# A nanobody against Nocardioides GrpE

The target is protein GrpE from Nocardioides sp. JQ2195, a member of the family of nucleotide exchange factors for the chaperone DnaK. The sequence used here may cover only one domain.

Target sequence: MALEERTLDLQRLQAEFLNYKRRVDRDRELIKENATFAALAPITEVLDNIDRARQHGPLEDGFRSIAEQLERVVAGQGLVRYGAPGDAFDPTIHDALSHLGEDAEVEVTTVKVVAKGGYKIGDRVVQAAQVLVVDPVTGSTED

Starting nanobody (VHH, 112 residues): EVQLVESGGGLVQAGGSLRLSCVASGIITNFDILAWYRQPPGNERDWVATIYLEETYYADSVKGRFTVSRDNAKNTLYLQMNSLEPEDTATYYCWDILDDIWGQGTLVTVSS

This is the structural model for those sequences.
Amino acid sequence: MALEERTLDLQRLQAEFLNYKRRVDRDRELIKENATFAALAPITEVLDNIDRARQHGPLEDGFRSIAEQLERVVAGQGLVRYGAPGDAFDPTIHDALSHLGEDAEVEVTTVKVVAKGGYKIGDRVVQAAQVLVVDPVTGSTED
Amino acid sequence: EVQLVESGGGLVQAGGSLRLSCVASGIITNFDILAWYRQPPGNERDWVATIYLEETYYADSVKGRFTVSRDNAKNTLYLQMNSLEPEDTATYYCWDILDDIWGQGTLVTVSS
């Protein structure tokens, strides 16, 4: 009787400890992800400026080499750039700044211009892509 | 801070032409994506044209008649309007899309 009750108490305590440990381990992973997010998020401003410089002409070789190195370093930390002309519009990862009318060649709302690229770490969006979109022609086979 | 001022509006007869200007003043940081919108009397603003760097996009109702362009040295956006129709009567606005700044508008009236 007493031995069996102590055994059940120990089993309950073990289950409670395992649940606590799972919460602590998850909290530690979230802290690491948040720290990576917080460190990399301000760097997206620098990456945006590099992109703007590329839009105005080829980068000088020295600057281009450093820019490409920075891009590789942040990608190695999990920062993934997204957003390209031709992508299907997805409101969870894109901000549509304006609509450029209808386009008979698309079947869904589609990214036409990427004003600012998007960045994410895993599934977490750091910066939504800012885009201009085109819509399918009304009254055709779109959907 | 960027400020946009439209000019060049006026009264014109159908079939005529008009050129609108939109001059930006202040620091030009996001002058890469600019648009023209128009608001017919008693209606909502309608998209007219957009320019992104050297790429141009037009509403179907103005294709072939209107041309958007810009002069980066003067920080000026232009809208050349040809073959004007009474349906083009509106207040025309320029928009700096990334800064979300609108001009005050310039009135275009096309008489029949």

The site on the target combines a helical patch (R52, Q55, H56), strand residues (K112 through K116, Q130, L132) and a loop (L97 through G101). Nanobody positions are numbered sequentially along the chain. All structures and changes in binding are computed, and none is measured.

At the start, the binder's CDR1 places D32 in a salt bridge with target R52 and I33 against target A115. In CDR2, Y52 hydrogen-bonds to target Q55 and touches V113, while Y57 covers target L100, K112 and V113. Binder W47 and T50 also meet target L100, binder Y37 hydrogen-bonds to target S98, and CDR3's I97 rests on target L97 and L132.

Each candidate is built on the parent sequence, the best design up to that point.

## CDR1 and its neighbouring loops

The first candidate combines D to S at position 32, I to L at 33 and I to A at 97, which together are predicted to impair binding. Binder S32 gives up the salt bridge with target R52 for a hydrogen bond to Q55, as N30 also bonds to Q55. Binder L33 reaches target L132 as well as A115, but A97 leaves L132 and only grazes L97. The lost charge pair and the smaller CDR3 side chain are both plausible costs.

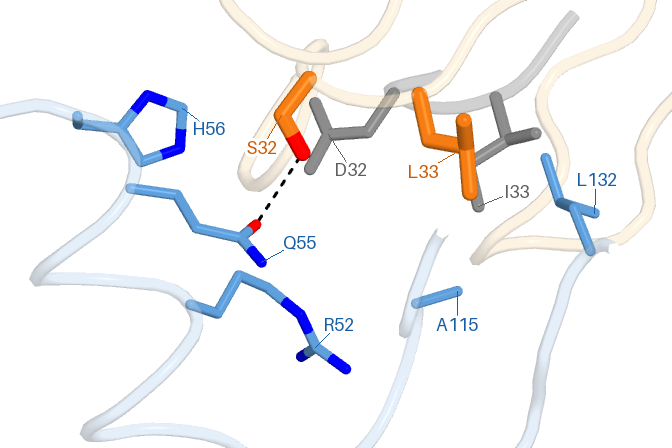
I33L and D32S near target R52, Q55, H56, A115 and L132, with old side chains gray, new ones orange and target residues blue. Throughout, dashed lines are the polar contacts of just the one model drawn; some don't hold up in repeat predictions, and the text doesn't count them.

With N to R at position 30, L to K at 53 and Y to H at 57, the candidate performs far worse than the parent in prediction. In the parent, binder N30 skims target R52, L53 skims Q55 and H56, and Y57 covers L100, K112 and V113. The variant has no reliable placement, so its contacts cannot be read. Added positive charge near target R52 and a smaller, more polar ring at 57 could each contribute.

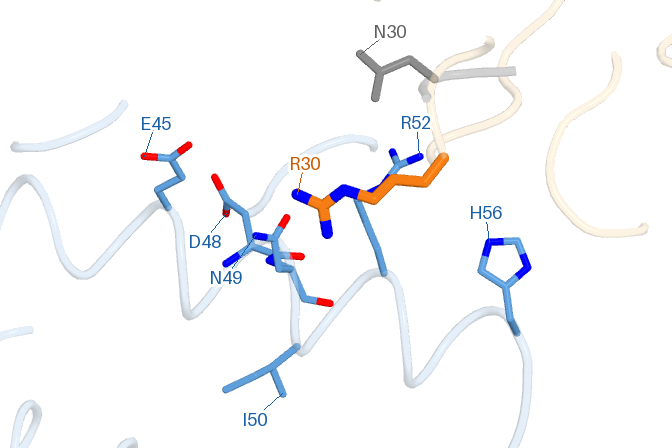
N30R, laid onto the earlier design's pose, near target E45, D48, N49, I50, R52 and H56.

For N to Y at position 30, D to Y at 32 and I to M at 97, the predicted call is worse. Binder Y30 lies against target H56, and Y32 spreads over R52, Q55 and H56, hydrogen-bonding to H56 and the R52 backbone. Binder M97 keeps the isoleucine's partners. However, the salt bridge disappears, along with the bond from binder Y37 to target S98, and the added aromatic contact apparently does not compensate.

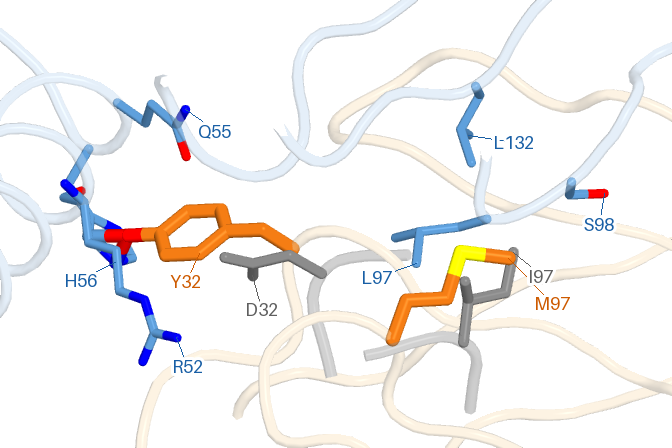
D32Y and I97M with target R52, Q55, H56, L97, S98 and L132.

## CDR2 across the strand and helix

Changing Y to W at position 57 leaves the modelled hold on the target tighter. The binder's tryptophan meets the same target residues as the tyrosine: L100, K112 and V113. Its broader ring may cover this largely aliphatic surface better, since lysine also offers a hydrocarbon stem. The gain comes despite binder D60 now lying near the like-charged target E102. This candidate becomes the parent.

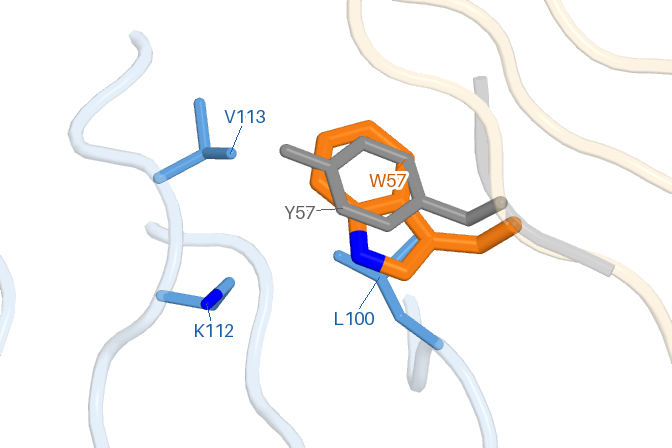
Y57W against target L100, K112 and V113.

Incorporating I to V at position 33, Y to H at 52, L to I at 53 and W to F at 57 is expected to boost affinity. Binder I53 settles against target Q55 and H56, where leucine only brushed Q55. Binder V33 and F57 retain their partners, and H52 keeps target V113 but lacks the tyrosine's bond to Q55. A bond from binder N30 to target R52 is lost, and binder D60 no longer crowds target E102. Closer helix packing and less repulsion may both help, though no single substitution can be credited. All four carry forward.

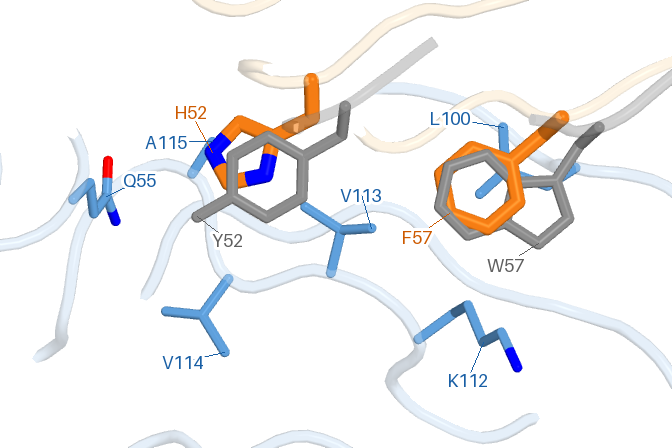
W57F and Y52H with target Q55, L100, K112, V113, V114 and A115.

Applied to this parent, T to S at position 29, N to D at 30, H to Y at 52 and I to Q at 53 strongly disfavor predicted binding. Binder positions 29 and 30 lose their light contact with target R52, and Q53 fails to hold Q55 and H56. Binder Y52 adds target A115 alongside V113. Tyrosine served here in earlier parents, so the retreat from the helix is the likelier cause.

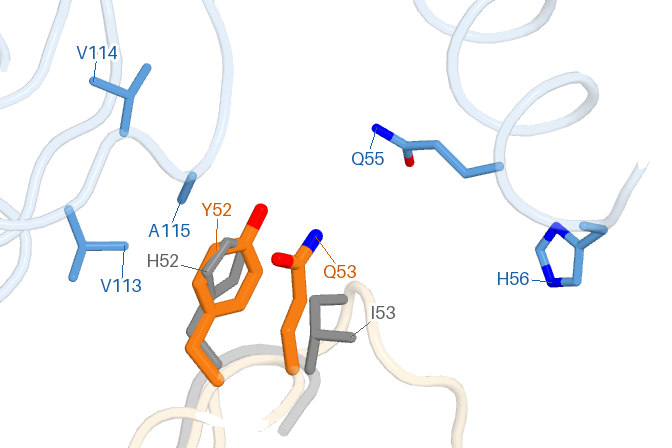
H52Y and I53Q with target Q55, H56, V113, V114 and A115.

## Around the helix and out to CDR3

Introducing T to E at position 29 has essentially no effect on computed binding. Binder T29 only grazes target R52, and E29 makes a backbone hydrogen bond with it. No salt bridge forms, which may be why the added acid brings no benefit. The parent is unchanged.

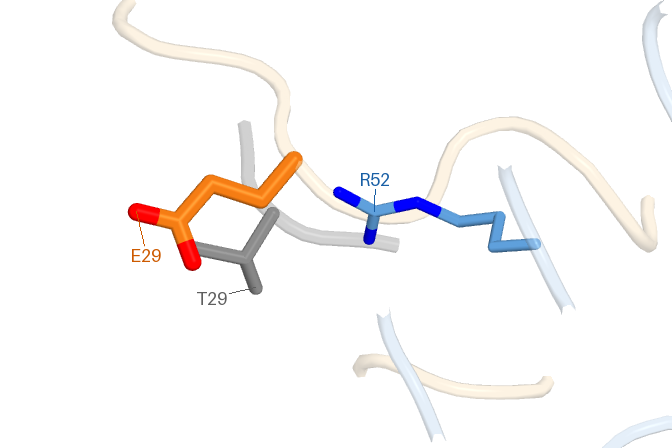
T29E beside target R52.

The variant with I to G at position 53 is predicted to perform worse than the parent. Glycine removes the binder's packing against target Q55 and H56. The salt bridge from binder D32 to target R52 also goes, although N30 gains a hydrogen bond to that arginine. A side chain at 53 thus seems to help steady the whole helix contact.

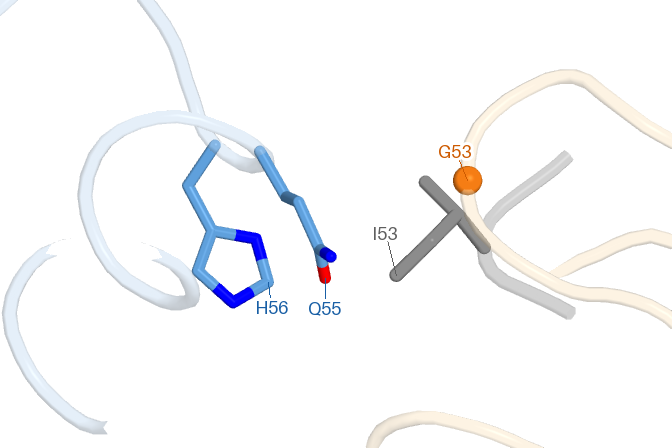
I53G beside target Q55 and H56.

For D to N at position 100, the computed call is no real difference. Neither side chain at this CDR3 position makes lasting contact with the target, consistent with its charge mattering little. The parent keeps its aspartate.

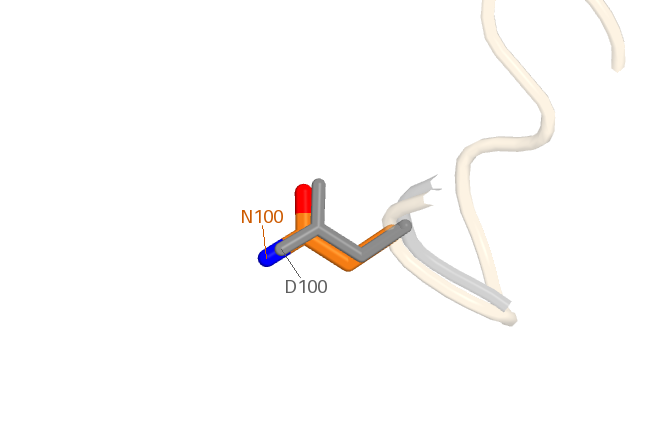
D100N, with no target residue close enough to be drawn.

Changing D to G at position 32 loosens the predicted hold. In the parent, binder D32 forms a salt bridge with target R52 and a hydrogen bond to H56, and glycine keeps neither. This substitution isolates position 32 and suggests that its carboxylate, well matched to those side chains, anchors CDR1.

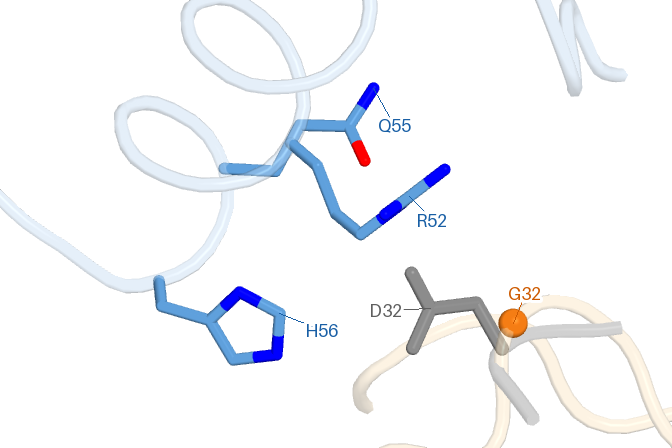
D32G with target R52, Q55 and H56.

## The CDR2 side chains

Incorporating F to L at position 57 is expected to reduce affinity sharply. Binder F57 covers target L100, K112 and V113, whereas the leucine variant cannot be placed with confidence. Hydrophobicity alone appears insufficient: tyrosine, tryptophan and phenylalanine all offer a broad, flat face that leucine lacks.

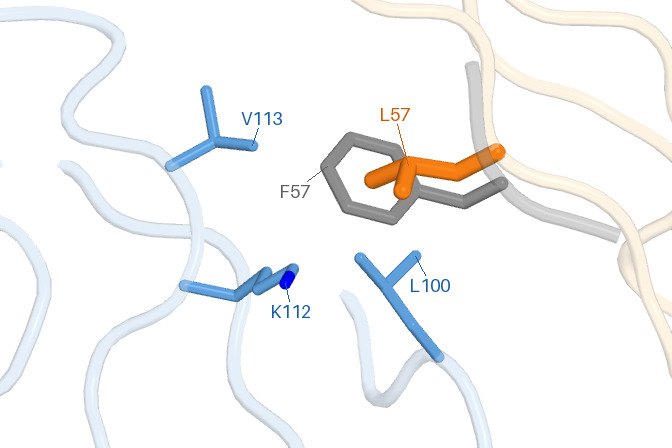
F57L with target L100, K112 and V113.

Applied to the parent, E to G at position 55 strongly disfavors modelled binding. Binder E55 has only a glancing contact with target V113, too little to explain the drop. The salt bridge between binder D32 and target R52 also vanishes, so glycine may alter the shape of CDR2 and shift how the nanobody sits.

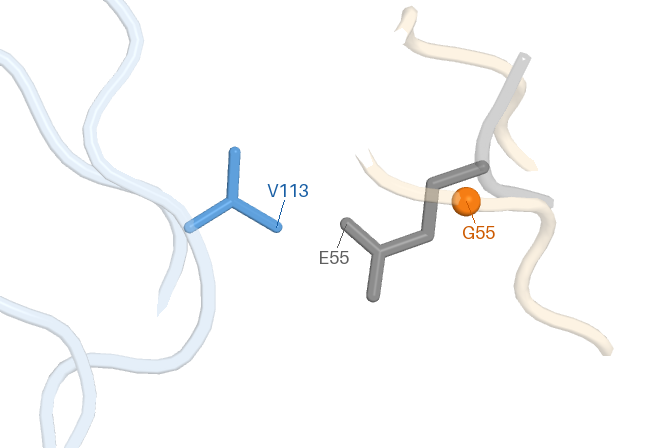
E55G beside target V113.

Introducing I to F at position 53 leaves predicted binding about the same. The binder's phenylalanine lies against target Q55 and H56, just as isoleucine does. This spot seems to accept either shape of bulky nonpolar side chain, and the parent keeps isoleucine.

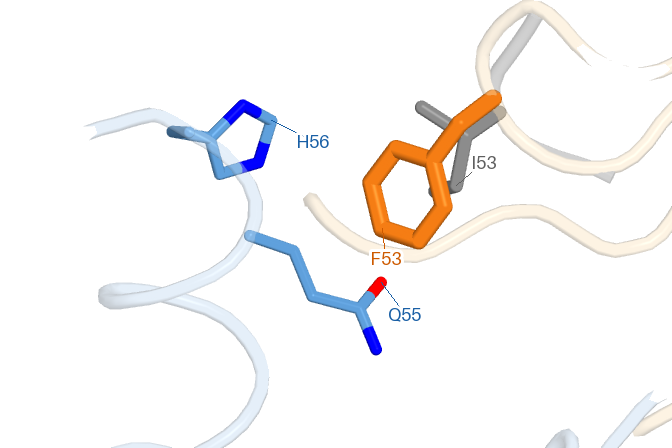
I53F against target Q55 and H56.

## Across the three CDRs

The variant with V to G at position 33 performs on par with the parent in prediction. The binder loses valine's contact with target A115 and L132, and its L98 leaves A115. Meanwhile, binder N30 closes onto target R52 and binder W95 onto target S98, which may offset the losses. Valine stays in the parent.

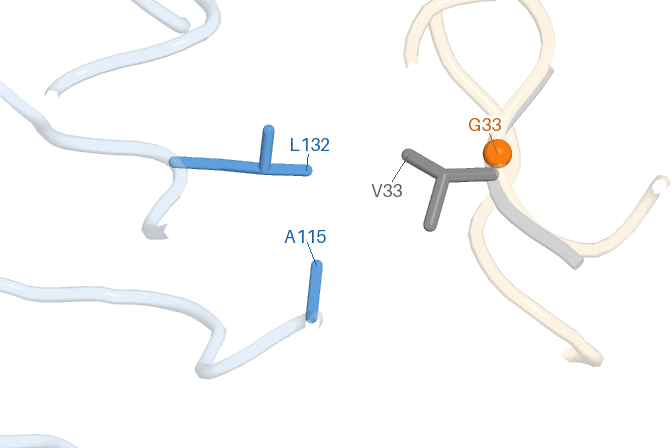
V33G with target A115 and L132.

For T to S at position 29, H to Y at 52 and I to G at 53, the predicted call is far worse. The parent uses these positions to touch target R52, V113, and Q55 with H56, respectively, but the variant finds no dependable binding arrangement. Glycine at 53 is already costly alone, and the other substitutions may compound that.

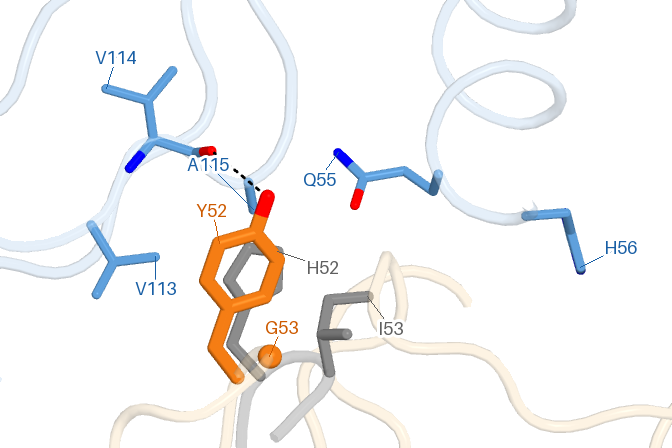
H52Y and I53G with target Q55, H56, V113, V114 and A115.

Changing F to R at position 31, D to G at 99 and D to N at 100 tightens the computed hold. None of the original residues contacts the target steadily, and of the new ones only R31 brushes target R52. Binder N30 now rests against R52, while binder L98 leaves target A115. These contacts do not clearly explain the gain, and N100 alone makes no difference. Altered loop shape or overall charge may be involved. This candidate becomes the parent.

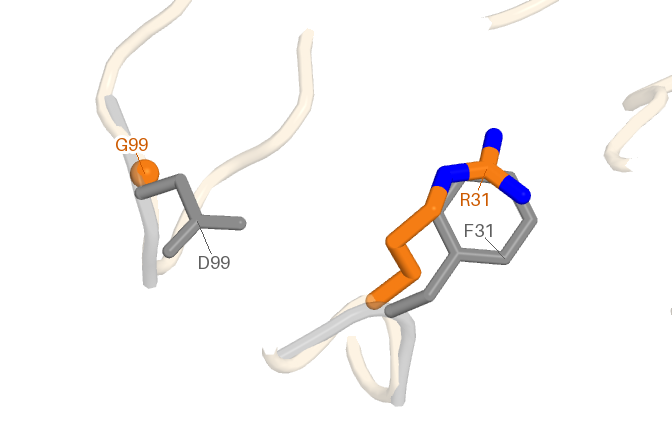
F31R and D99G, with no target residue close enough to be drawn.

Incorporating D to T at position 32, F to W at 57 and L to V at 98 is expected to reduce affinity greatly. Binder T32 loses the salt bridge to target R52 and the bond to H56, only skimming Q55, and binder I53 slips off H56. Binder W57 and V98 keep their predecessors' contacts. Since tryptophan works at 57 earlier, losing the aspartate is the leading suspect.

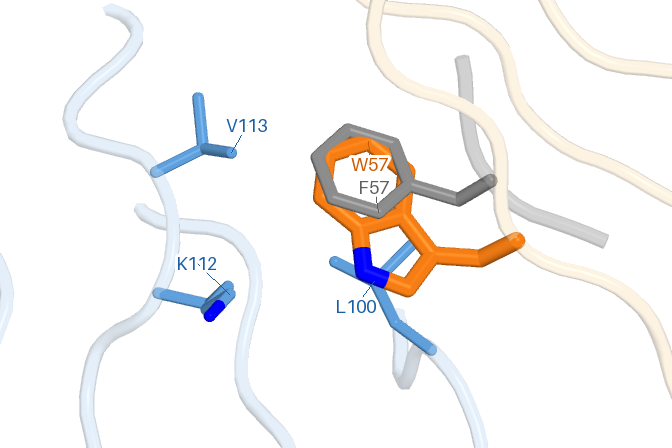
F57W against target L100, K112 and V113.

## The resulting complex

The best design carries R31, V33, H52, I53, F57, G99 and N100 in place of the starting residues. It is predicted to bind far better than the start, with a confidently modelled interface.

Final sequence: EVQLVESGGGLVQAGGSLRLSCVASGIITNRDVLAWYRQPPGNERDWVATIHIEETFYADSVKGRFTVSRDNAKNTLYLQMNSLEPEDTATYYCWDILGNIWGQGTLVTVSS

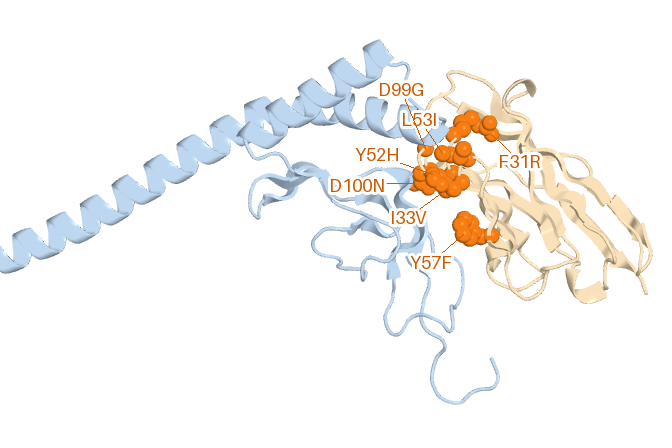
The whole final complex, with the target pale blue, the binder pale orange and side chains that differ from the start as orange spheres.

## What this target wants from a binder

On the helix, the predictions favor aspartate at binder position 32, pairing with target R52 and hydrogen-bonding to H56. Every candidate that replaces it fares worse. They also favor a bulky nonpolar residue at 53, isoleucine or phenylalanine, against target Q55 and H56.

Over target L100, K112 and V113, they favor a large aromatic ring at binder position 57, with W47 and T50 also meeting L100. In the final model, binder H52 links target Q55 and V113, N30 rests against target R52, and I97 against target L97. Position 33 tolerates even glycine, and the single substitutions at 29 and 100 change little.

The predictions argue against leucine at binder position 57 and against glycine at 32, 53 or 55, even though the glutamate at 55 hardly meets the target.